Researcher: The target is a PAS and ANTAR domain-containing protein from Nocardioides: MGELNFDGRPNNTPVGYFSYFVEDDVWSWSDGMYELHGYEPRAMPATTDLMLKHKHPDDALRAYEVLEAVTSDGLPFSCYHRIISTDDQVRYVLSVGRGVLGPHGRVESVTGYFVDLTGVRERQVPQDGETALVRAAEARSTVDQAKGIVMVALGCDDVAAFTMLREHADRSDLKVGELAQMLVEEVAARPLAEGQSQRTRLDELLGRILS

The starting nanobody, numbered sequentially, is: QVQLQESGGGLVQAGGSLRLSCAASGSITSLDVMGWYRQAPGKEREFVAGIIRDIFIKYADSVKGRFTISRDNAKNTVYLQMNSLKPEDTAVYYCAVKKFGRGRGLTPNEEDYQYWGQGTQVTVSS

Modeller: All structures and binding outcomes here are computed predictions, not assay measurements.

Researcher: The binder's L31, in CDR1, packs against target T48, L52 and Y64, and its backbone hydrogen-bonds to Y64. Does L31I change the hold?

Modeller: Yes, it is predicted to loosen. I31 makes no lasting contact. Binder D32 meets Y64 instead, but sits near the target's like-charged E68. Isoleucine's branch near the backbone may fit this pose poorly.

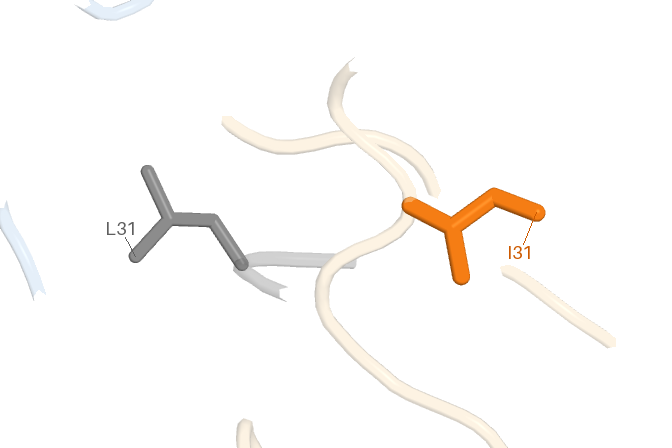
L31I, with the old binder overlaid on the new pose; close-ups show old side chains gray, new ones orange and target residues blue. The close-ups each come from a single predicted structure, whose polar contacts are dashed; only those that persist from model to model count as bonds in the text.

Researcher: In CDR2, R53 lies against target D49 and L52, forming a salt bridge with D49. Is R53S worthwhile?

Modeller: Probably; a gain in binding is predicted, making this the running best. S53 hydrogen-bonds to D49, and binder L31 now reaches target Y20. The smaller side chain may let the binder settle closer.

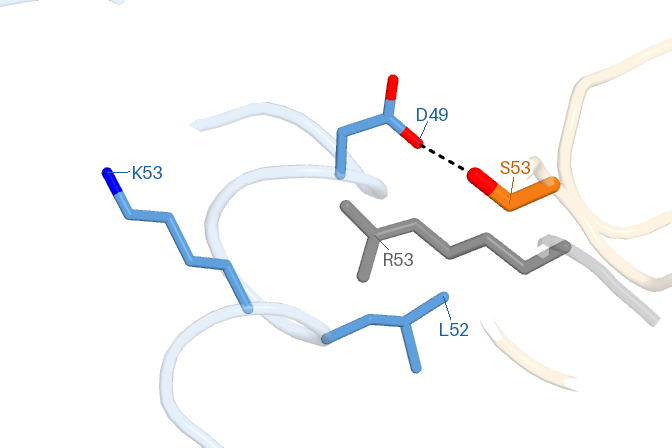
R53S with target D49, L52 and K53.

Researcher: The backbone of G105, in CDR3, hydrogen-bonds to target E68. What happens to binding with G105I?

Modeller: It likely falls sharply. I105 rests against Y64 and E68, and binder S30 gains a backbone bond to target D25, but position 105 loses its own bond. The loop may need glycine's flexibility to make it.

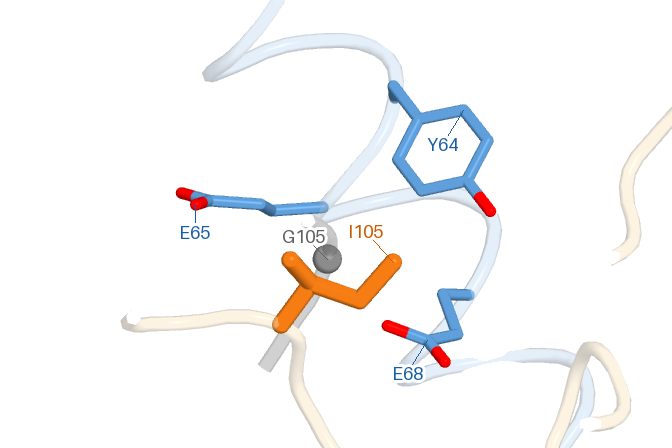
G105I with target Y64, E65 and E68.

Researcher: With S53 in place, L31 contacts target Y20, T48 and Y64. Does L31I alter the grip now?

Modeller: Not really; predicted binding is about the same, so leucine stays. I31 loses packing on Y20 and Y64 but keeps T48 and the backbone bond to Y64. A mutation's cost can apparently depend on the residues around it.

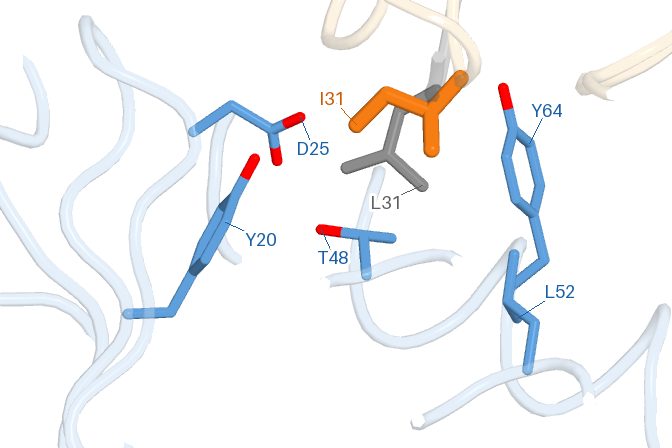
L31I with target Y20, D25, T48, L52 and Y64.

Researcher: G101 in CDR3 also bonds to target E68 through its backbone. Is G101L worth making?

Modeller: Probably not; binding is predicted to drop steeply. No reliable pose emerges, so the new contacts are unknown. Leucine may crowd the loop against the helix carrying E68.

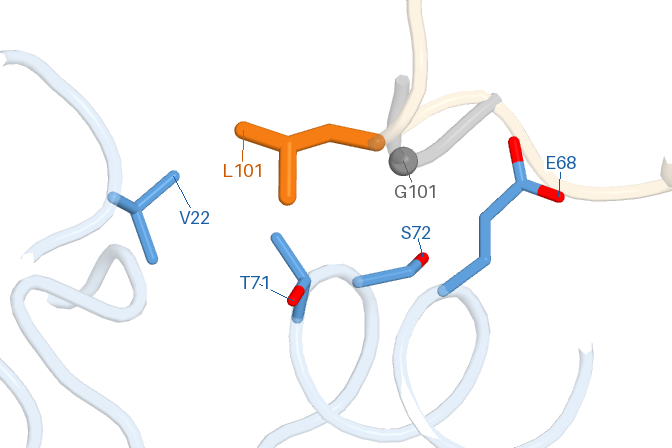
G101L overlaid on the earlier design's pose, with target V22, E68, T71 and S72.

Researcher: T29 in CDR1 rests against target D25. Where does binding go with T29G?

Modeller: It likely stays put, and threonine remains. G29 only grazes D25, suggesting that this contact contributes little.

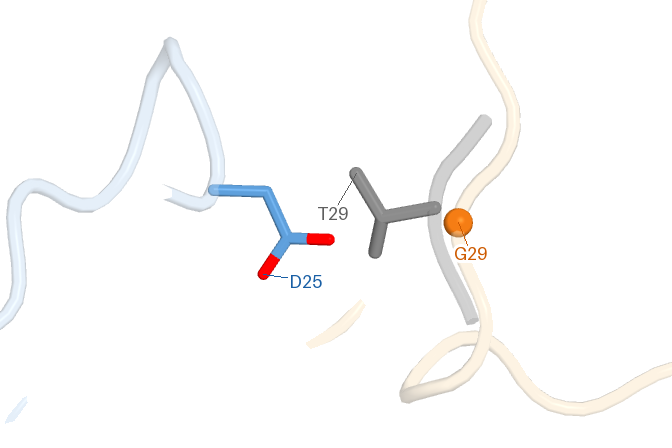
T29G with target D25.

Researcher: Back at G105 and its backbone bond to target E68, does G105R hold on differently?

Modeller: Yes, far more weakly in the prediction. Despite their opposite charges, R105 hardly meets E68, and the backbone bond disappears. Binder G101 gains one to target S72, hinting that the loop shifts.

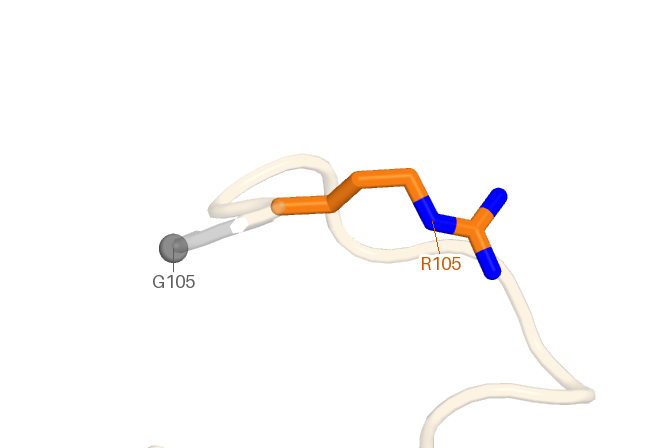
G105R, with the old binder overlaid on the new pose.

Researcher: What about L31Q, replacing the leucine that packs against target Y20, T48 and Y64?

Modeller: Probably not worthwhile; weaker binding is expected. Q31 keeps the T48 packing and the backbone bond to Y64, and adds hydrogen bonds to Y20 and T48. Isoleucine gave up the same aromatic packing without a clear penalty in this background, so the cost may lie in shielding a polar amide from water.

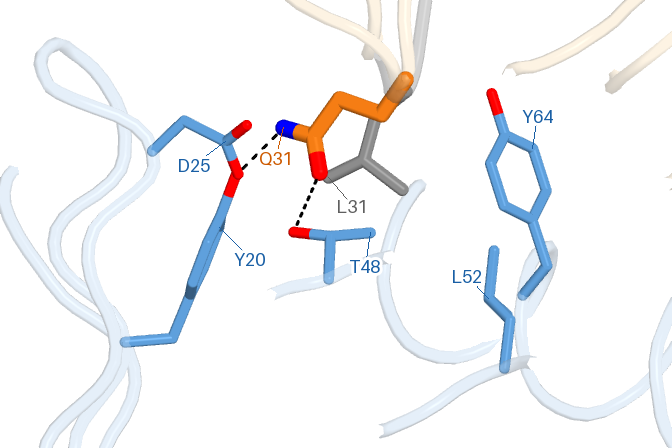
L31Q with target Y20, D25, T48, L52 and Y64.

Researcher: What does G101D do, given that glycine's backbone bond to target E68?

Modeller: Binding likely declines. D101's backbone bonds to S72 instead, and binder S30's backbone bonds to target D25. E68 may repel aspartate, but since leucine also fares badly, losing glycine is probably part of the problem.

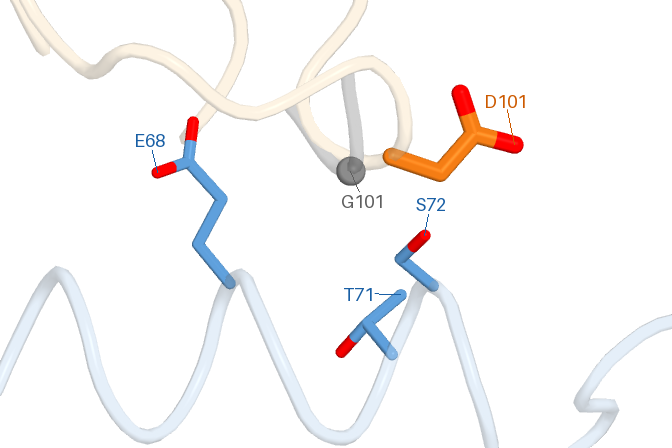
G101D with target E68, T71 and S72.

Researcher: V33 in CDR1 just brushes target Y64. Does V33Y change the hold?

Modeller: Yes, the modelled hold weakens. Y33 finds no stable contact, while binder G101 bonds to target S72 and binder L106 meets target L61. The large ring may displace CDR3.

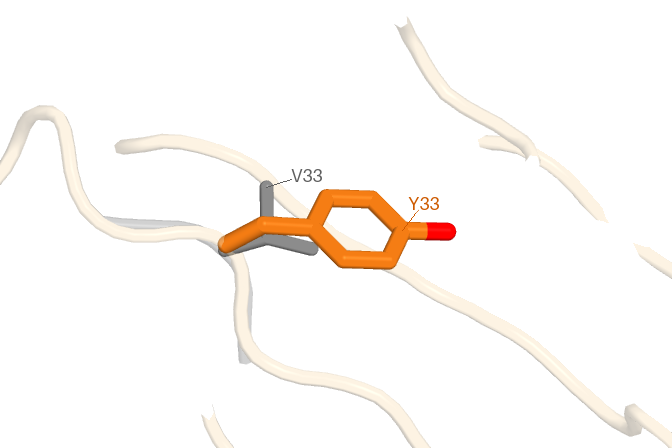
V33Y, with the old binder overlaid on the new pose.

Researcher: G103 in CDR3 only skims target E68 in the running best. Is G103A worth it?

Modeller: Not for binding; no change is expected, so glycine stays. A103 skims E68 too, and binder I55 picks up target K53. This position seems to have room for a methyl group.

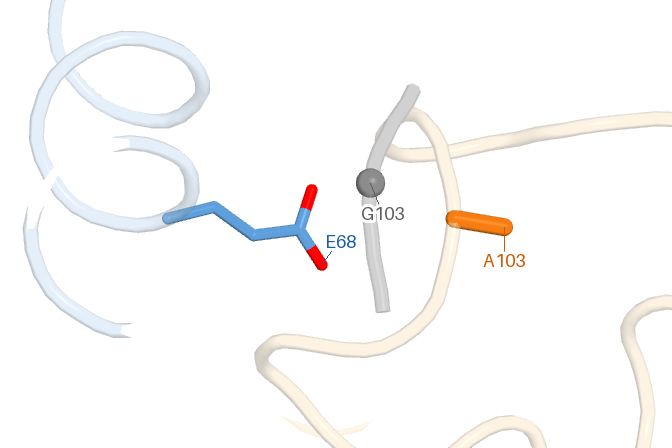
G103A with target E68.

Researcher: K98 in CDR3 forms a salt bridge with target E68. What happens with K98R?

Modeller: Binding likely goes up, and this design becomes the running best. R98 makes the same bridge, so the contacts alone don't explain the gain. Arginine's broad, flat charged group may pair better with the carboxylate.

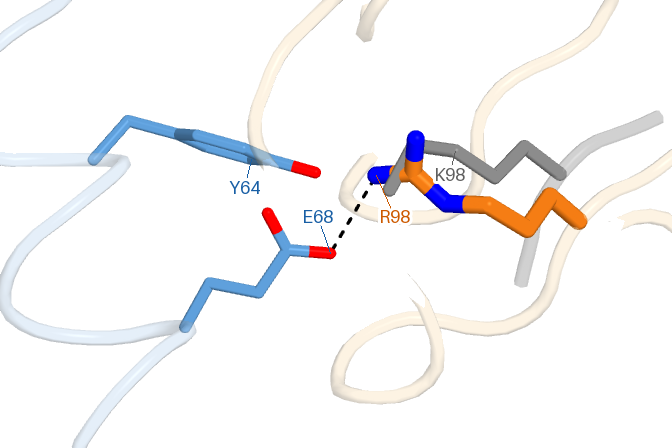
K98R with target Y64 and E68.

Researcher: I52 in CDR2 sits against target Y64. Does I52L affect the grip?

Modeller: Yes, a large loss is predicted. L52 of the binder still touches Y64, and R98 gains a hydrogen bond to it, but binder F56 loses its packing there. Isoleucine's shape may be what lets F56 share that ring.

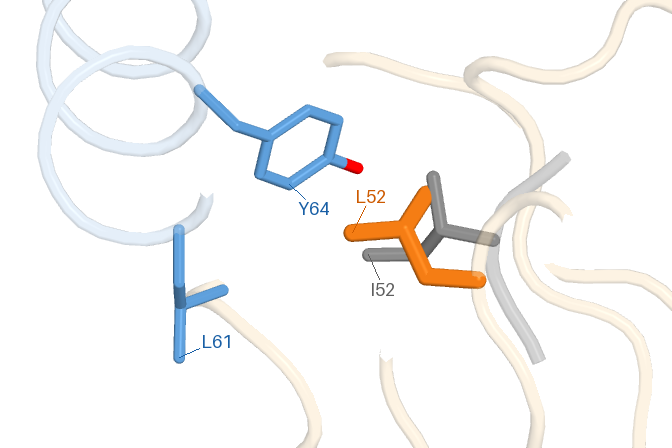
I52L with target L61 and Y64.

Researcher: Is G105F worthwhile, at the glycine whose backbone bonds to target E68?

Modeller: Probably not; much weaker binding is predicted. F105 and binder L106 both lean on target L61, and binder R102 moves away from the target's like-charged R106. Yet the backbone bond is gone, as with isoleucine and arginine, and these changes apparently cannot compensate.

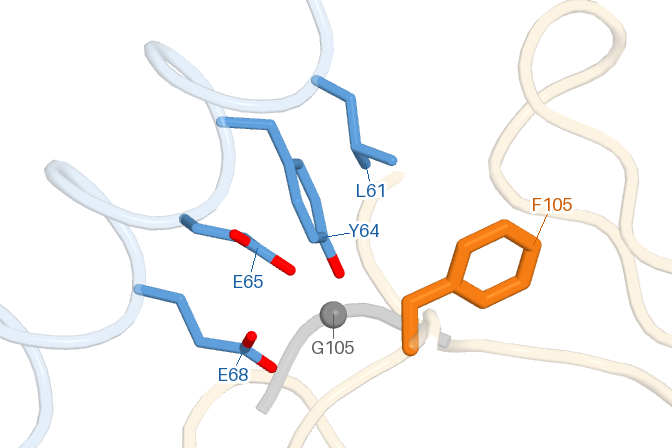
G105F with target L61, Y64, E65 and E68.

Researcher: S53 hydrogen-bonds to target D49. What does S53R do now that R98 is present?

Modeller: Binding likely goes down. The salt bridge to D49 returns, but binder T29 loses target D25, S30 loses D49, and F100 loses Y20. Arginine's bulk seems to cost more across the interface than its charge earns.

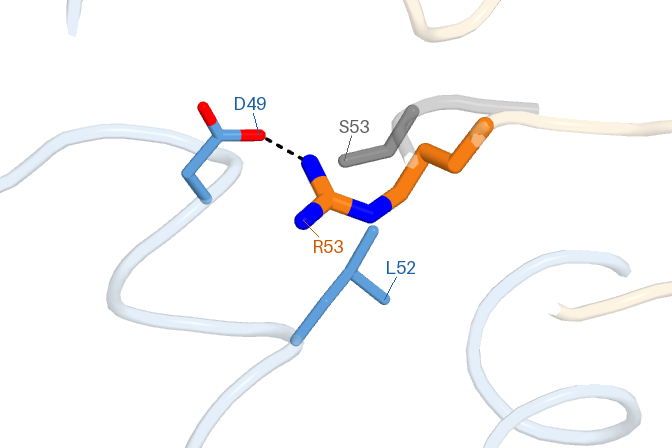
S53R with target D49 and L52.

Researcher: S30 in CDR1 also hydrogen-bonds to target D49. Does S30D hold on differently?

Modeller: Yes, it is predicted to lose hold. The hydrogen bond gives way to a negative charge beside D49, and the two probably repel.

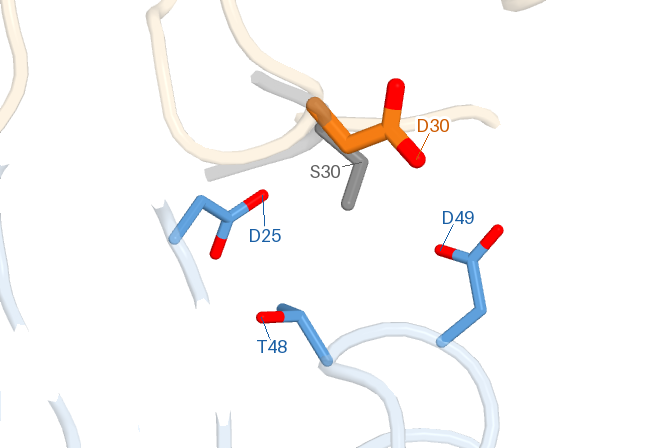
S30D with target D25, T48 and D49.

Researcher: Which design is best overall?

Modeller: The one carrying R53S and K98R. It is predicted to bind far better than the start, with moderate confidence in the modelled interface. Its sequence is: QVQLQESGGGLVQAGGSLRLSCAASGSITSLDVMGWYRQAPGKEREFVAGIISDIFIKYADSVKGRFTISRDNAKNTVYLQMNSLKPEDTAVYYCAVRKFGRGRGLTPNEEDYQYWGQGTQVTVSS

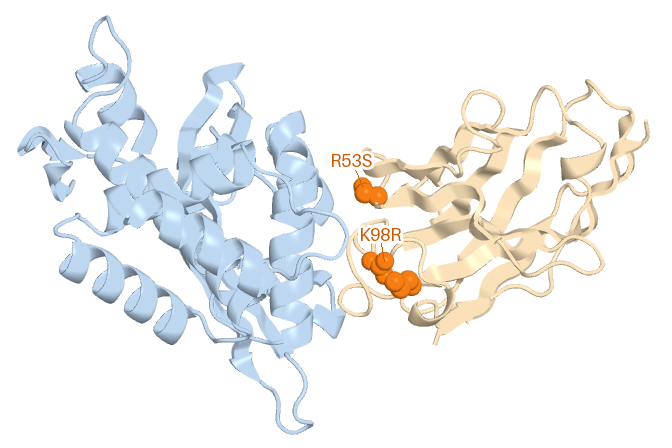
The final complex, target pale blue and binder pale orange, with side chains that differ from the start as orange spheres.

Researcher: What does this target want from a binder?

Modeller: The predictions favor hydrophobic side chains around target Y64: binder L31, I52, F56 and F100. F56 also covers target L52, A60 and L61, while F100 spans Y20, L67, E68 and T71, though neither phenylalanine is varied here. Shape matters at binder position 52, where isoleucine is strongly preferred to leucine.

Target E68 is best met by arginine at 98 and the backbones of glycines at 101 and 105. Target D49 favors small, neutral hydrogen-bond partners, the serines at 30 and 53. Binder positions 29 and 103 tolerate the small residues tried.

The predictions argue against replacing G101 or G105, or placing aspartate at 30, glutamine at 31, tyrosine at 33 or arginine at 53. A new contact counts for little when it disturbs the fit of the surrounding loops.